# Tuning an antibody Fv against an Aip3p/Bud6 N-terminal domain protein

The target was an Aip3p/Bud6 N-terminal domain-containing protein from Agaricales, possibly just one domain of it: MYASYSTPAPSSRTSTSSTNTNNSSGYNGSQKSLAPGDVPTLVHNLLSSTKQLQEILRQWSLNQATESQVSDVYVQVGTEFNAIIGAFAYHQIDLSDIHSIPQELRTVLENCLAQEPSSEVFQSFAPEMKKIFYKLLKGLQSRQAAWRAVVNREAPSDSR

The starting binder was an antibody Fv: VH: EVKLEESGGGLVQAGGSMKLSCVASGFEFSKFYMNWVRQSPEKGLEWVAEIKLKPRKYATHYAESVKGRFSISRDDSRSTVYLQMNNLRAEDTGIYYCTRTTVVRRFGFEYWGQGTSVTVSS VL: DIVLTQSPASLAVSPGQRATISCRPSESVSSNRIYYVNWFQQKPGQPPKLLIYANFYRFSGVPARFTGSGSGTDFSLNIHPMEEDDIAMYFCQQYFGDSYTFGGGTKLEIK

In silico complex, binder last:
């Protein structure tokens, strides 16, 4: 597991956040009055979508996927990233050091997809994508202690 | 501010030719795919043509209804996209908009010009 | 080409109620749970305005009362609560294949 997050008792997990949210307006996770989705679930979904992004780009390089399909997985990553920023902001955990991740990914993908599809093009951009995903993972990992403090504060006070 | 301005429309007889232009500003034109979309009361919105970027050798795609009659082109140094329309038919009558799409985030068609009107008479 | 069948052609809805507009592609427009459907609003004398992209995501500045739903070959735009400012034509668009196609449009009116 690239990042490990847990949630307290099931009552806090009754919120089943749908990845189908339409989030293109000024909802950037700065609104504290909104109850976000479950943080461990949001992290899992984002990391899963970054794997999907790599795979769909690889398929594009083999003429097995369209630019449109790559682009839409990128949008899904961006939406899930914004949801995580909002969820951590709701719990007063700052992620400002990785706010640039969506733009960094966009720049790599714009340059890659402008080229003719080929394995050589994919291989030339893959290291830069891996660096960006590593930056994302390290940013989430460096907040694990802060997240555990949130979980402990919200856990039932009873001894187990 | 993104701005797209179409021109070159007007009245033309069936079988005739016409060339539309769209001048773009407010963005790095050479980084965006460009499109033409037309609209008529009878057929609503119809995508017409797309032109890609220089590294893609300015590859083009056309709607089946215009293939072989229309030609899209671009001049990146003038931030201008063109639509050459030949062998015009009555069903080509409509308002022609230019729009851009991105290589990534294919929620393109987000910026449209005012359109230029094309009327094809018999 | 993928044909998009919109229904109804015209719809009248009272303010505060739900408007639902259907878009049915002739073949699937989804892959890997990504849905290649956009929705546009067009008011008289104006060019179209993007509302929803990838079936689910509101474009910047679009109110939360606009939502997209559906999968496979059956997609919907929902407007709830309906407001007088929402009187317009609405178009779906697909971008799954090599081309873009639009639905025939739905006229939304106040009842």
């Amino acid at each position: 597991m690239y990042a490990s997050y847990s949630t307290p008792a099931p009552s806090s997990r009754t919120s089943t956040s749908s990845t189908n949210t339409n989030n293109s307006s000024g909802y950037n996770g700065s609104q504290k009055s909104l109850a976000p989705g479950d943080v461990p679930t949001l992290v899992h979904n984002l990391l899963s979508s970054t794997k999907q992004l790599q795979e769909i780009l690889r398929q594009w390089s083999l003429n097995q996927a369209t630019e449109s399909q790559v682009s839409d997985v990128y949008v899904q990553v961006g939406t899930e990233f914004n949801a995580i920023i909002g969820a951590f902001a709701y719990h007063q955990i700052d992620l400002s050091d990785i706010h640039s991740i969506p733009q960094e990914l966009r720049t790599v993908l714009e340059n890659c997809l402008a080229q003719e599809p080929s394995s050589e093009v994919f291989q030339s951009f893959a290291p830069e994508m891996k660096k960006i995903f590593y930056k994302l993972l390290k940013g989430l990992q460096s907040r694990q202690a802060a997240w555990r403090a949130v979980v402990n504060r919200e856990a039932p006070s009873d001894s187990r | 501010e993104v701005k797209l301005e179409e021109s070159g429309g007007g009245l033309v007889q069936a079988g005739g030719s016409m060339k539309l232009s769209c001048v773009a500003s407010g963005f790095e034109f050479s980084k965006f795919y460009m499109n033409w979309v037309r609209q008529s009361p009878e057929k609503g919105l119809e995508w017409v043509a797309e032109i890609k970027l220089k590294p893609r050798k300015y590859a083009t795609h056309y709607a089946e209804s215009v293939k072989g009659r229309f030609s899209i082109s671009r001049d990146d140094s003038r931030s201008t996209v063109y639509l050459q329309m030949n062998n015009l038919r009555a069903e080509d009558t409509g308002i022609y908009y230019c729009t851009r799409t991105t290589v990534v985030r294919r929620f393109g068609f987000e910026y449209w010009g005012q359109g230029t009107s094309v009327t094809v008479s018999s | 080409d993928i044909v998009l069948t919109q229904s109804p052609a015209s719809l009248a809805v009272s303010p505060g109620q739900r408007a639902t507009i259907s878009c049915r592609p002739s073949e699937s427009v989804s892959s890997n749970r990504i849905y290649y459907v956009n929705w546009f609003q067009q008011k008289p004398g104006q060019p179209p305005k993007l509302l929803i992209y990838a079936n689910f995501y509101r474009f910047s500045g679009v109110p939360a009362r606009f939502t997209g739903s559906g999968s496979g070959t059956d997609f919907s735009l929902n407007i709830h609560p309906m407001e007088e400012d929402d009187i317009a034509m609405y178009f779906c668009q697909q971008y799954f294949g090599d081309s873009y196609t639009f639905g025939g449009g739905t006229k939304l009116e106040i009842k």

The site was mostly helical, spanning target Glu67 to Asn82 and Arg106 to Ala114, with loop residues Ser24, Ser25, Gln115 and Glu116 nearby. Numbering runs sequentially along each chain, without an antibody scheme. All structures and outcomes here were computed, and none came from an assay. Each variant was built on, and compared with, the best design so far, called the incumbent.

## CDR-H3 between the helices

The first swap was heavy-chain V104P, at a valine that rested against target Ser71, Tyr74, Leu109 and Glu110. It was predicted to destabilize the complex. No reliable pose emerged, so contacts could not explain the result, though proline may have distorted the loop.

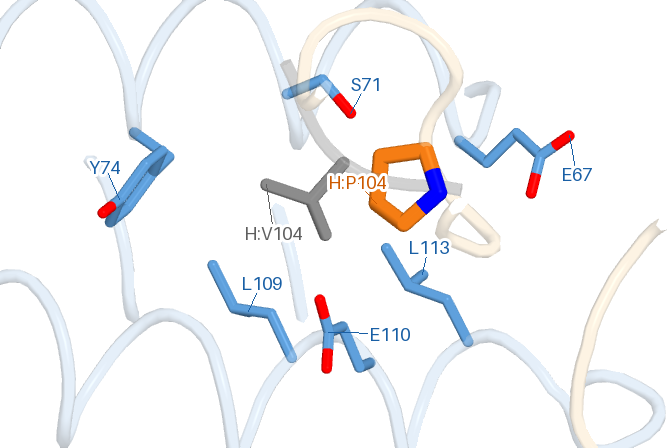
Heavy-chain V104P, with the old side chain gray, the new one orange, and target residues including Ser71, Tyr74 and Leu109 blue. In every panel, a dashed line is a polar contact in that particular model; a bond that most other predictions lack is treated as absent in the text.

Heavy-chain V103N/V104E changed that valine and its neighbor, which touched target Leu113. The predicted effect was again destabilizing. The binder could not be placed with confidence. Polar groups plausibly suited this partly greasy patch poorly, but neither swap was tested alone.

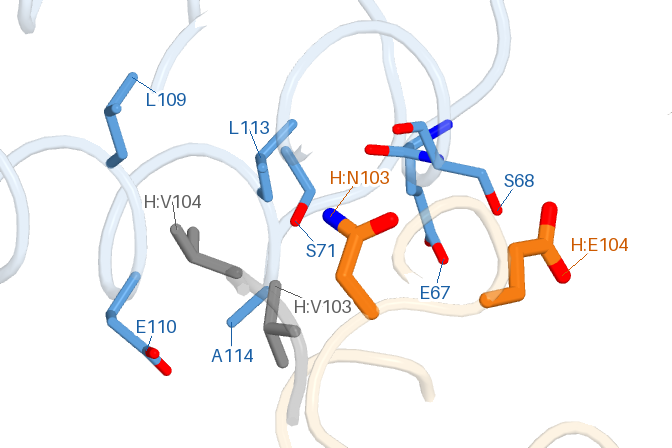
Heavy-chain V103N/V104E, laid onto the earlier design's pose, near target Ser71, Leu109, Glu110 and Leu113.

## CDR-H2 at the helix end

Heavy-chain P55A replaced a proline that only grazed target Ala114, Gln115 and Glu116. This was predicted to stabilize the complex greatly, and the variant became the incumbent. Ala55 settled against target Gln115 in a shifted pose. Heavy-chain Lys31 gained a hydrogen bond to target Asn111, and heavy-chain Arg106 a salt bridge to target Asp72, while heavy-chain Lys52 lost its bridge to target Glu67. Removing the rigid ring probably let the binder reseat.

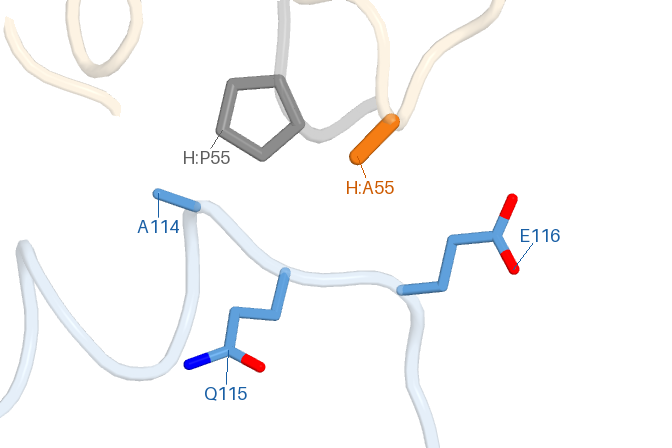
Heavy-chain P55A beside target Ala114, Gln115 and Glu116.

In heavy-chain L53G/T102S, the leucine had touched target Ala114, and the threonine had both leaned on and hydrogen-bonded to target Glu110. Together the swaps were predicted to destabilize the complex. The pose moved, Gly53 made no lasting contact, and Ser102 kept only the hydrogen bond. Lost packing at either position could have been responsible.

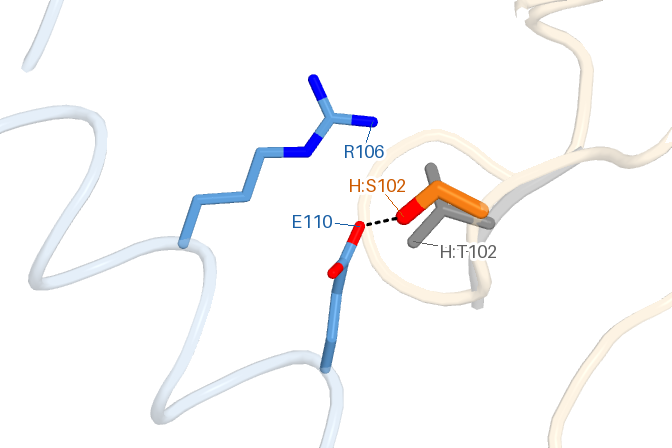
Heavy-chain T102S with target Arg106 and Glu110.

Heavy-chain L53W enlarged the same leucine beside target Ala114. The prediction was a strongly destabilized complex. Tryptophan still reached Ala114, but the binder shifted, and heavy-chain Ala55 and Arg56 both lost contacts with target Gln115. The bulky ring likely displaced its neighbors.

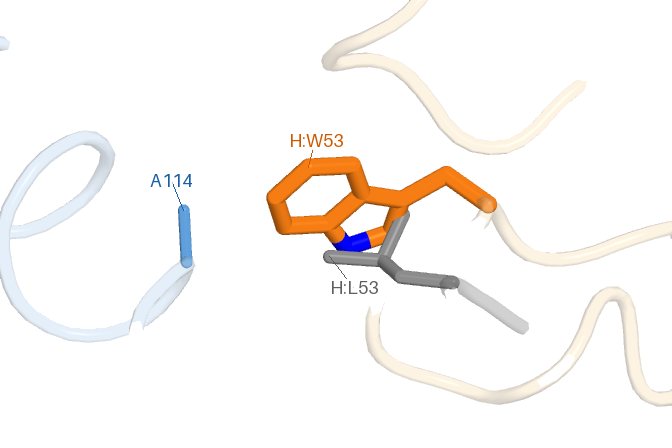
Heavy-chain L53W next to target Ala114.

## The light chain and the polar edges

Light-chain A54L/Y57R altered an alanine that brushed target Val75 and a tyrosine that hydrogen-bonded to target Thr79 and lay against Thr79 and Asn82. The pair was predicted to destabilize the complex. Leu54 met Val75, but Arg57 retained only Asn82, and two heavy-chain residues lost their packing against target Ser71. Those losses may have outweighed the gains, though the swaps' effects could not be separated.

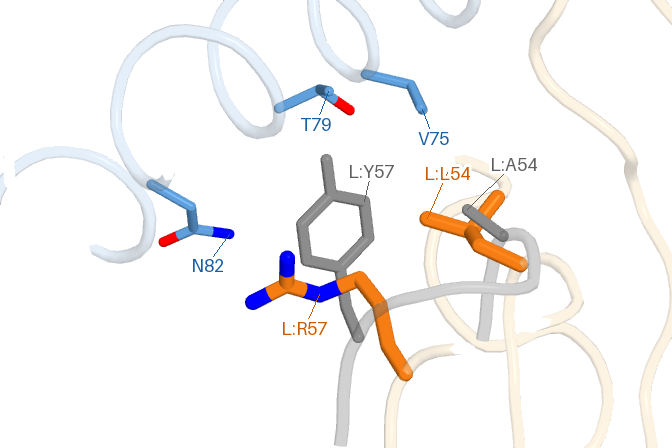
Light-chain A54L/Y57R near target Val75, Thr79 and Asn82.

Heavy-chain A55H exchanged the alanine lying against target Gln115. A large destabilization of the complex was predicted. Histidine touched both Gln115 and Glu116, yet the pose changed, costing hydrogen bonds to target Asn111 and the backbone of target Leu113. With proline also inferior to alanine, this position seemed to favor a small residue without a ring.

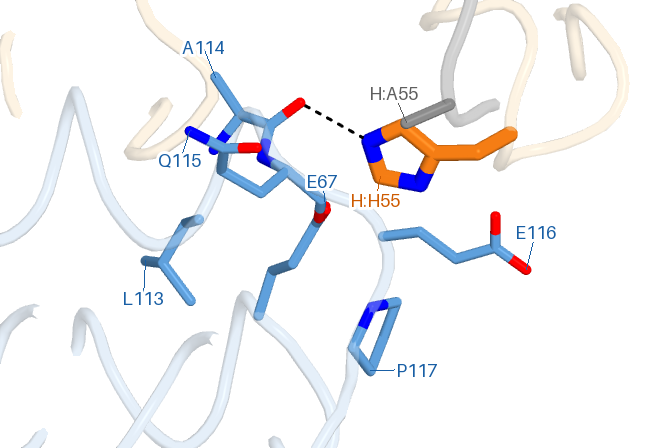
Heavy-chain A55H near target Leu113, Ala114, Gln115 and Glu116.

Light-chain Y36R replaced a tyrosine that sat against target Asp72 and hydrogen-bonded to it. The swap was predicted to destabilize the complex. Arginine formed a salt bridge with Asp72 but lacked the ring's packing. Charged groups must shed water to pair, so the bridge may have yielded little net benefit.

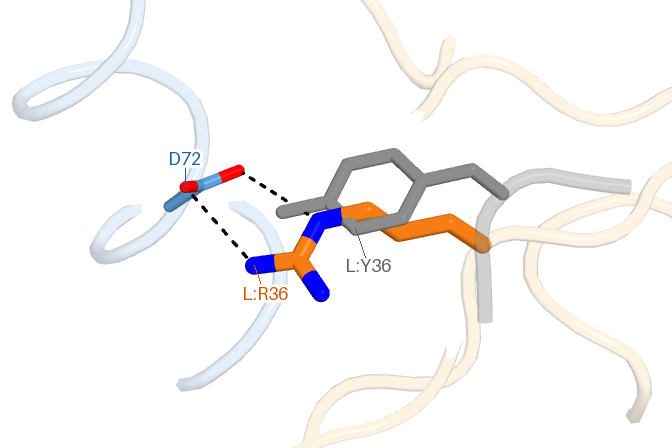
Light-chain Y36R with target Asp72.

Heavy-chain E110W changed the glutamate that formed a salt bridge with target Arg106. The complex was predicted to be sharply destabilized. Tryptophan found no consistent partner, and heavy-chain Arg105 lost its backbone hydrogen bond to target Ser71. The negative charge was probably valuable here, although added bulk could also have hurt.

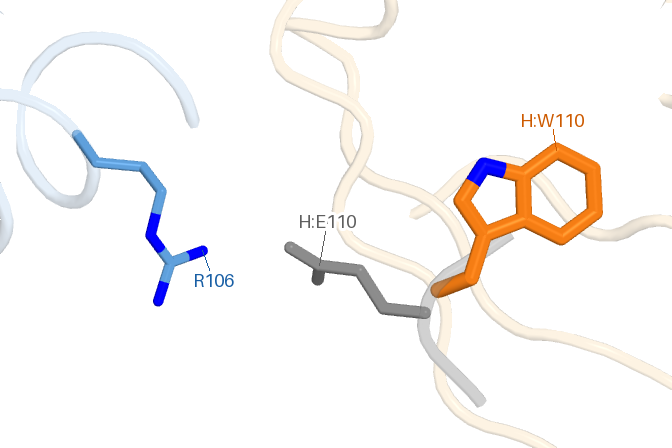
Heavy-chain E110W with target Arg106.

## The helical face under CDR-H3

Heavy-chain V104L lengthened the valine that, in the incumbent, touched target Ser71, Leu109 and Glu110. Predicted to stabilize the complex, it was carried forward alongside P55A. Leucine kept those partners and added target Arg106 and Leu113 as the pose adjusted. Given the earlier proline and glutamate variants, the likely preference was for a nonpolar side chain with enough reach to fill the space between the helices.

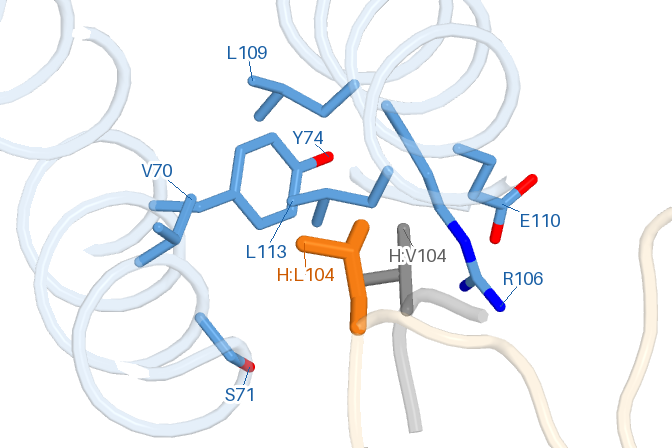
Heavy-chain V104L among target Ser71, Arg106, Leu109, Glu110 and Leu113.

The next variant combined heavy-chain R106S with light-chain Y57L. The arginine had bridged to target Asp72 and contacted target Ser71, partly through a backbone hydrogen bond, while the tyrosine had touched and hydrogen-bonded to target Thr79. The combination was predicted to stabilize the complex, and both swaps joined the incumbent. In the shifted pose, Ser106 bonded to Ser71 through both backbone and side chain, and Leu57 lay against target Val75. Heavy-chain Arg105 also regained a backbone bond to Ser71 that had disappeared with V104L. Either the hydrogen bonding or the nonpolar contact could have driven the gain.

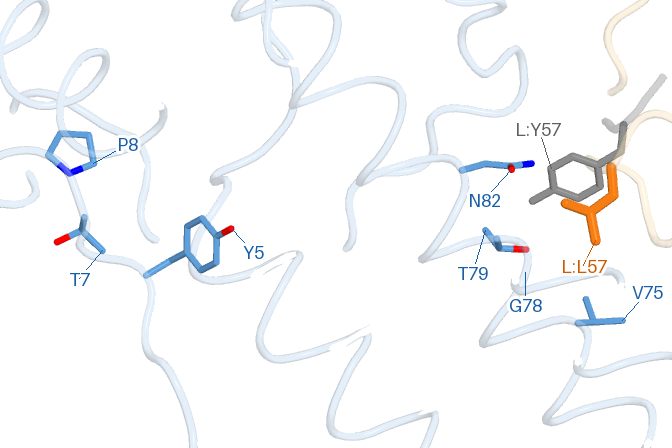
Light-chain Y57L near target Val75, Gly78, Thr79 and Asn82.

Heavy-chain F107W came with light-chain R33Y. The phenylalanine had rested on target Tyr74 and Arg106, whereas the light-chain arginine had no regular partner. This variant was predicted to destabilize the complex. Trp107 added target Glu110 and Tyr33 reached target Ser25, but the pose shifted, and heavy-chain Thr102 and Val103 each lost an interaction with target Glu110. The new contacts may have displaced better ones.

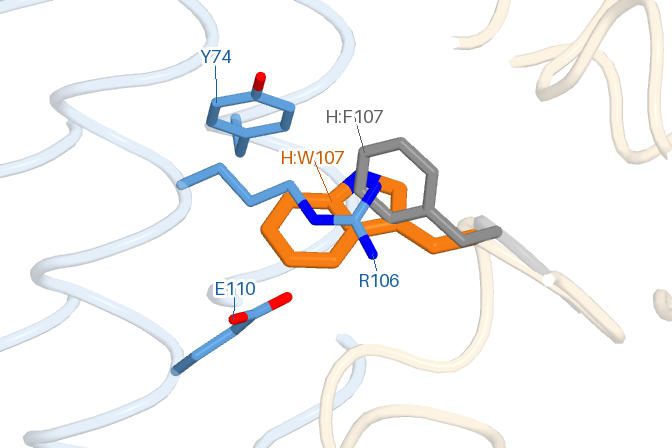
Heavy-chain F107W with target Tyr74, Arg106 and Glu110.

Heavy-chain V103P replaced a valine touching target Glu110 and Leu113. Predicted stability was essentially unchanged, so the incumbent stayed. Proline kept Leu113 and traded Glu110 for target Glu67. This position apparently tolerated a backbone constraint that its neighbor at 104 had not.

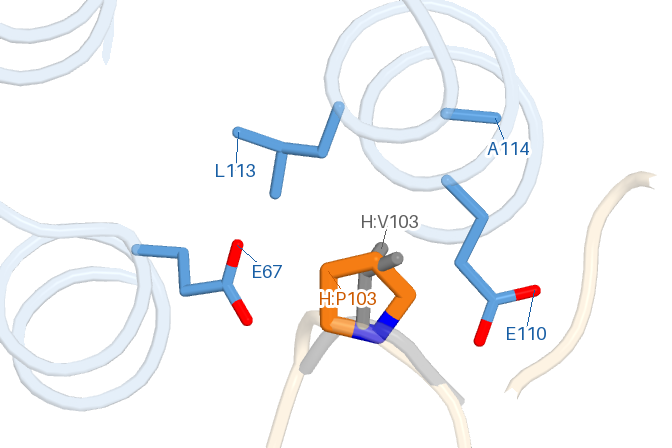
Heavy-chain V103P near target Glu67, Glu110 and Leu113.

Heavy-chain F32Y/S106F changed a phenylalanine that skimmed target Glu110 and the serine bonded to target Ser71. The swaps were predicted to destabilize the complex. Tyr32 remained marginal, while Phe106 lay across target Ser71, Tyr74 and Val75 without serine's hydrogen bonds. Losing those bonds was a plausible cause, though neither swap was isolated.

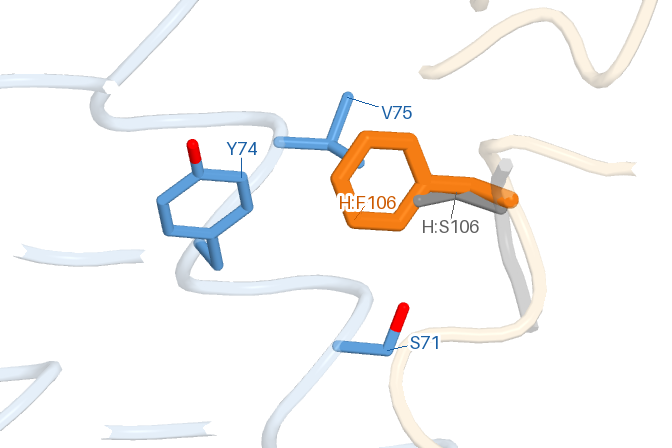
Heavy-chain S106F beside target Ser71, Tyr74 and Val75.

## The whole interface

The best design carried heavy-chain P55A/V104L/R106S and light-chain Y57L, and was predicted to form a far more stable complex than the starting Fv: VH: EVKLEESGGGLVQAGGSMKLSCVASGFEFSKFYMNWVRQSPEKGLEWVAEIKLKARKYATHYAESVKGRFSISRDDSRSTVYLQMNNLRAEDTGIYYCTRTTVLRSFGFEYWGQGTSVTVSS VL: DIVLTQSPASLAVSPGQRATISCRPSESVSSNRIYYVNWFQQKPGQPPKLLIYANFLRFSGVPARFTGSGSGTDFSLNIHPMEEDDIAMYFCQQYFGDSYTFGGGTKLEIK

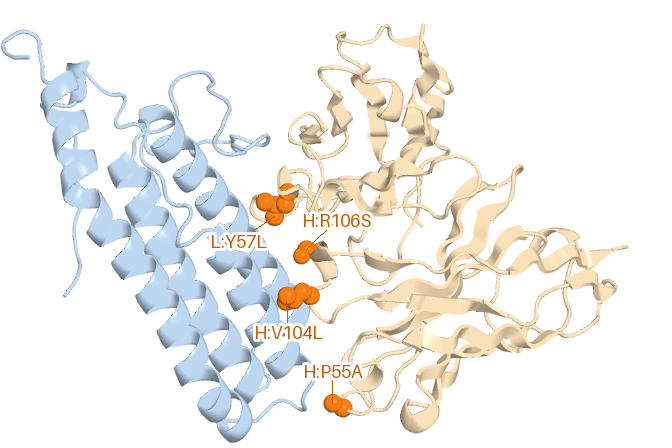
The final complex, with the target pale blue, the binder pale orange, and side chains that differ from the start as orange spheres.

Against this target, the predictions favored a nonpolar center with polar anchors around it. Heavy-chain Leu104 spanned the helices, supported by valine or proline at 103 and by Phe107 against target Tyr74 and Arg106. At the helix end, heavy-chain 55 did best as a small alanine and 53 as a medium-sized leucine. A small hydrogen-bonding serine at heavy-chain 106 and a nonpolar leucine at light-chain 57 were favored as a pair.

The anchors to keep were acidic heavy-chain Glu110 opposite target Arg106 and aromatic light-chain Tyr36 on target Asp72. Heavy-chain Lys31, Tyr33, Arg56 and Thr102 also made polar contacts, though none was varied alone.

The predictions disfavored proline at heavy-chain 104, the polar pair tried at 103 and 104, and bulky rings at heavy-chain 53, 55 and 110. Larger side chains often gained a contact while their neighbors lost others, so a swap was best judged across the whole interface.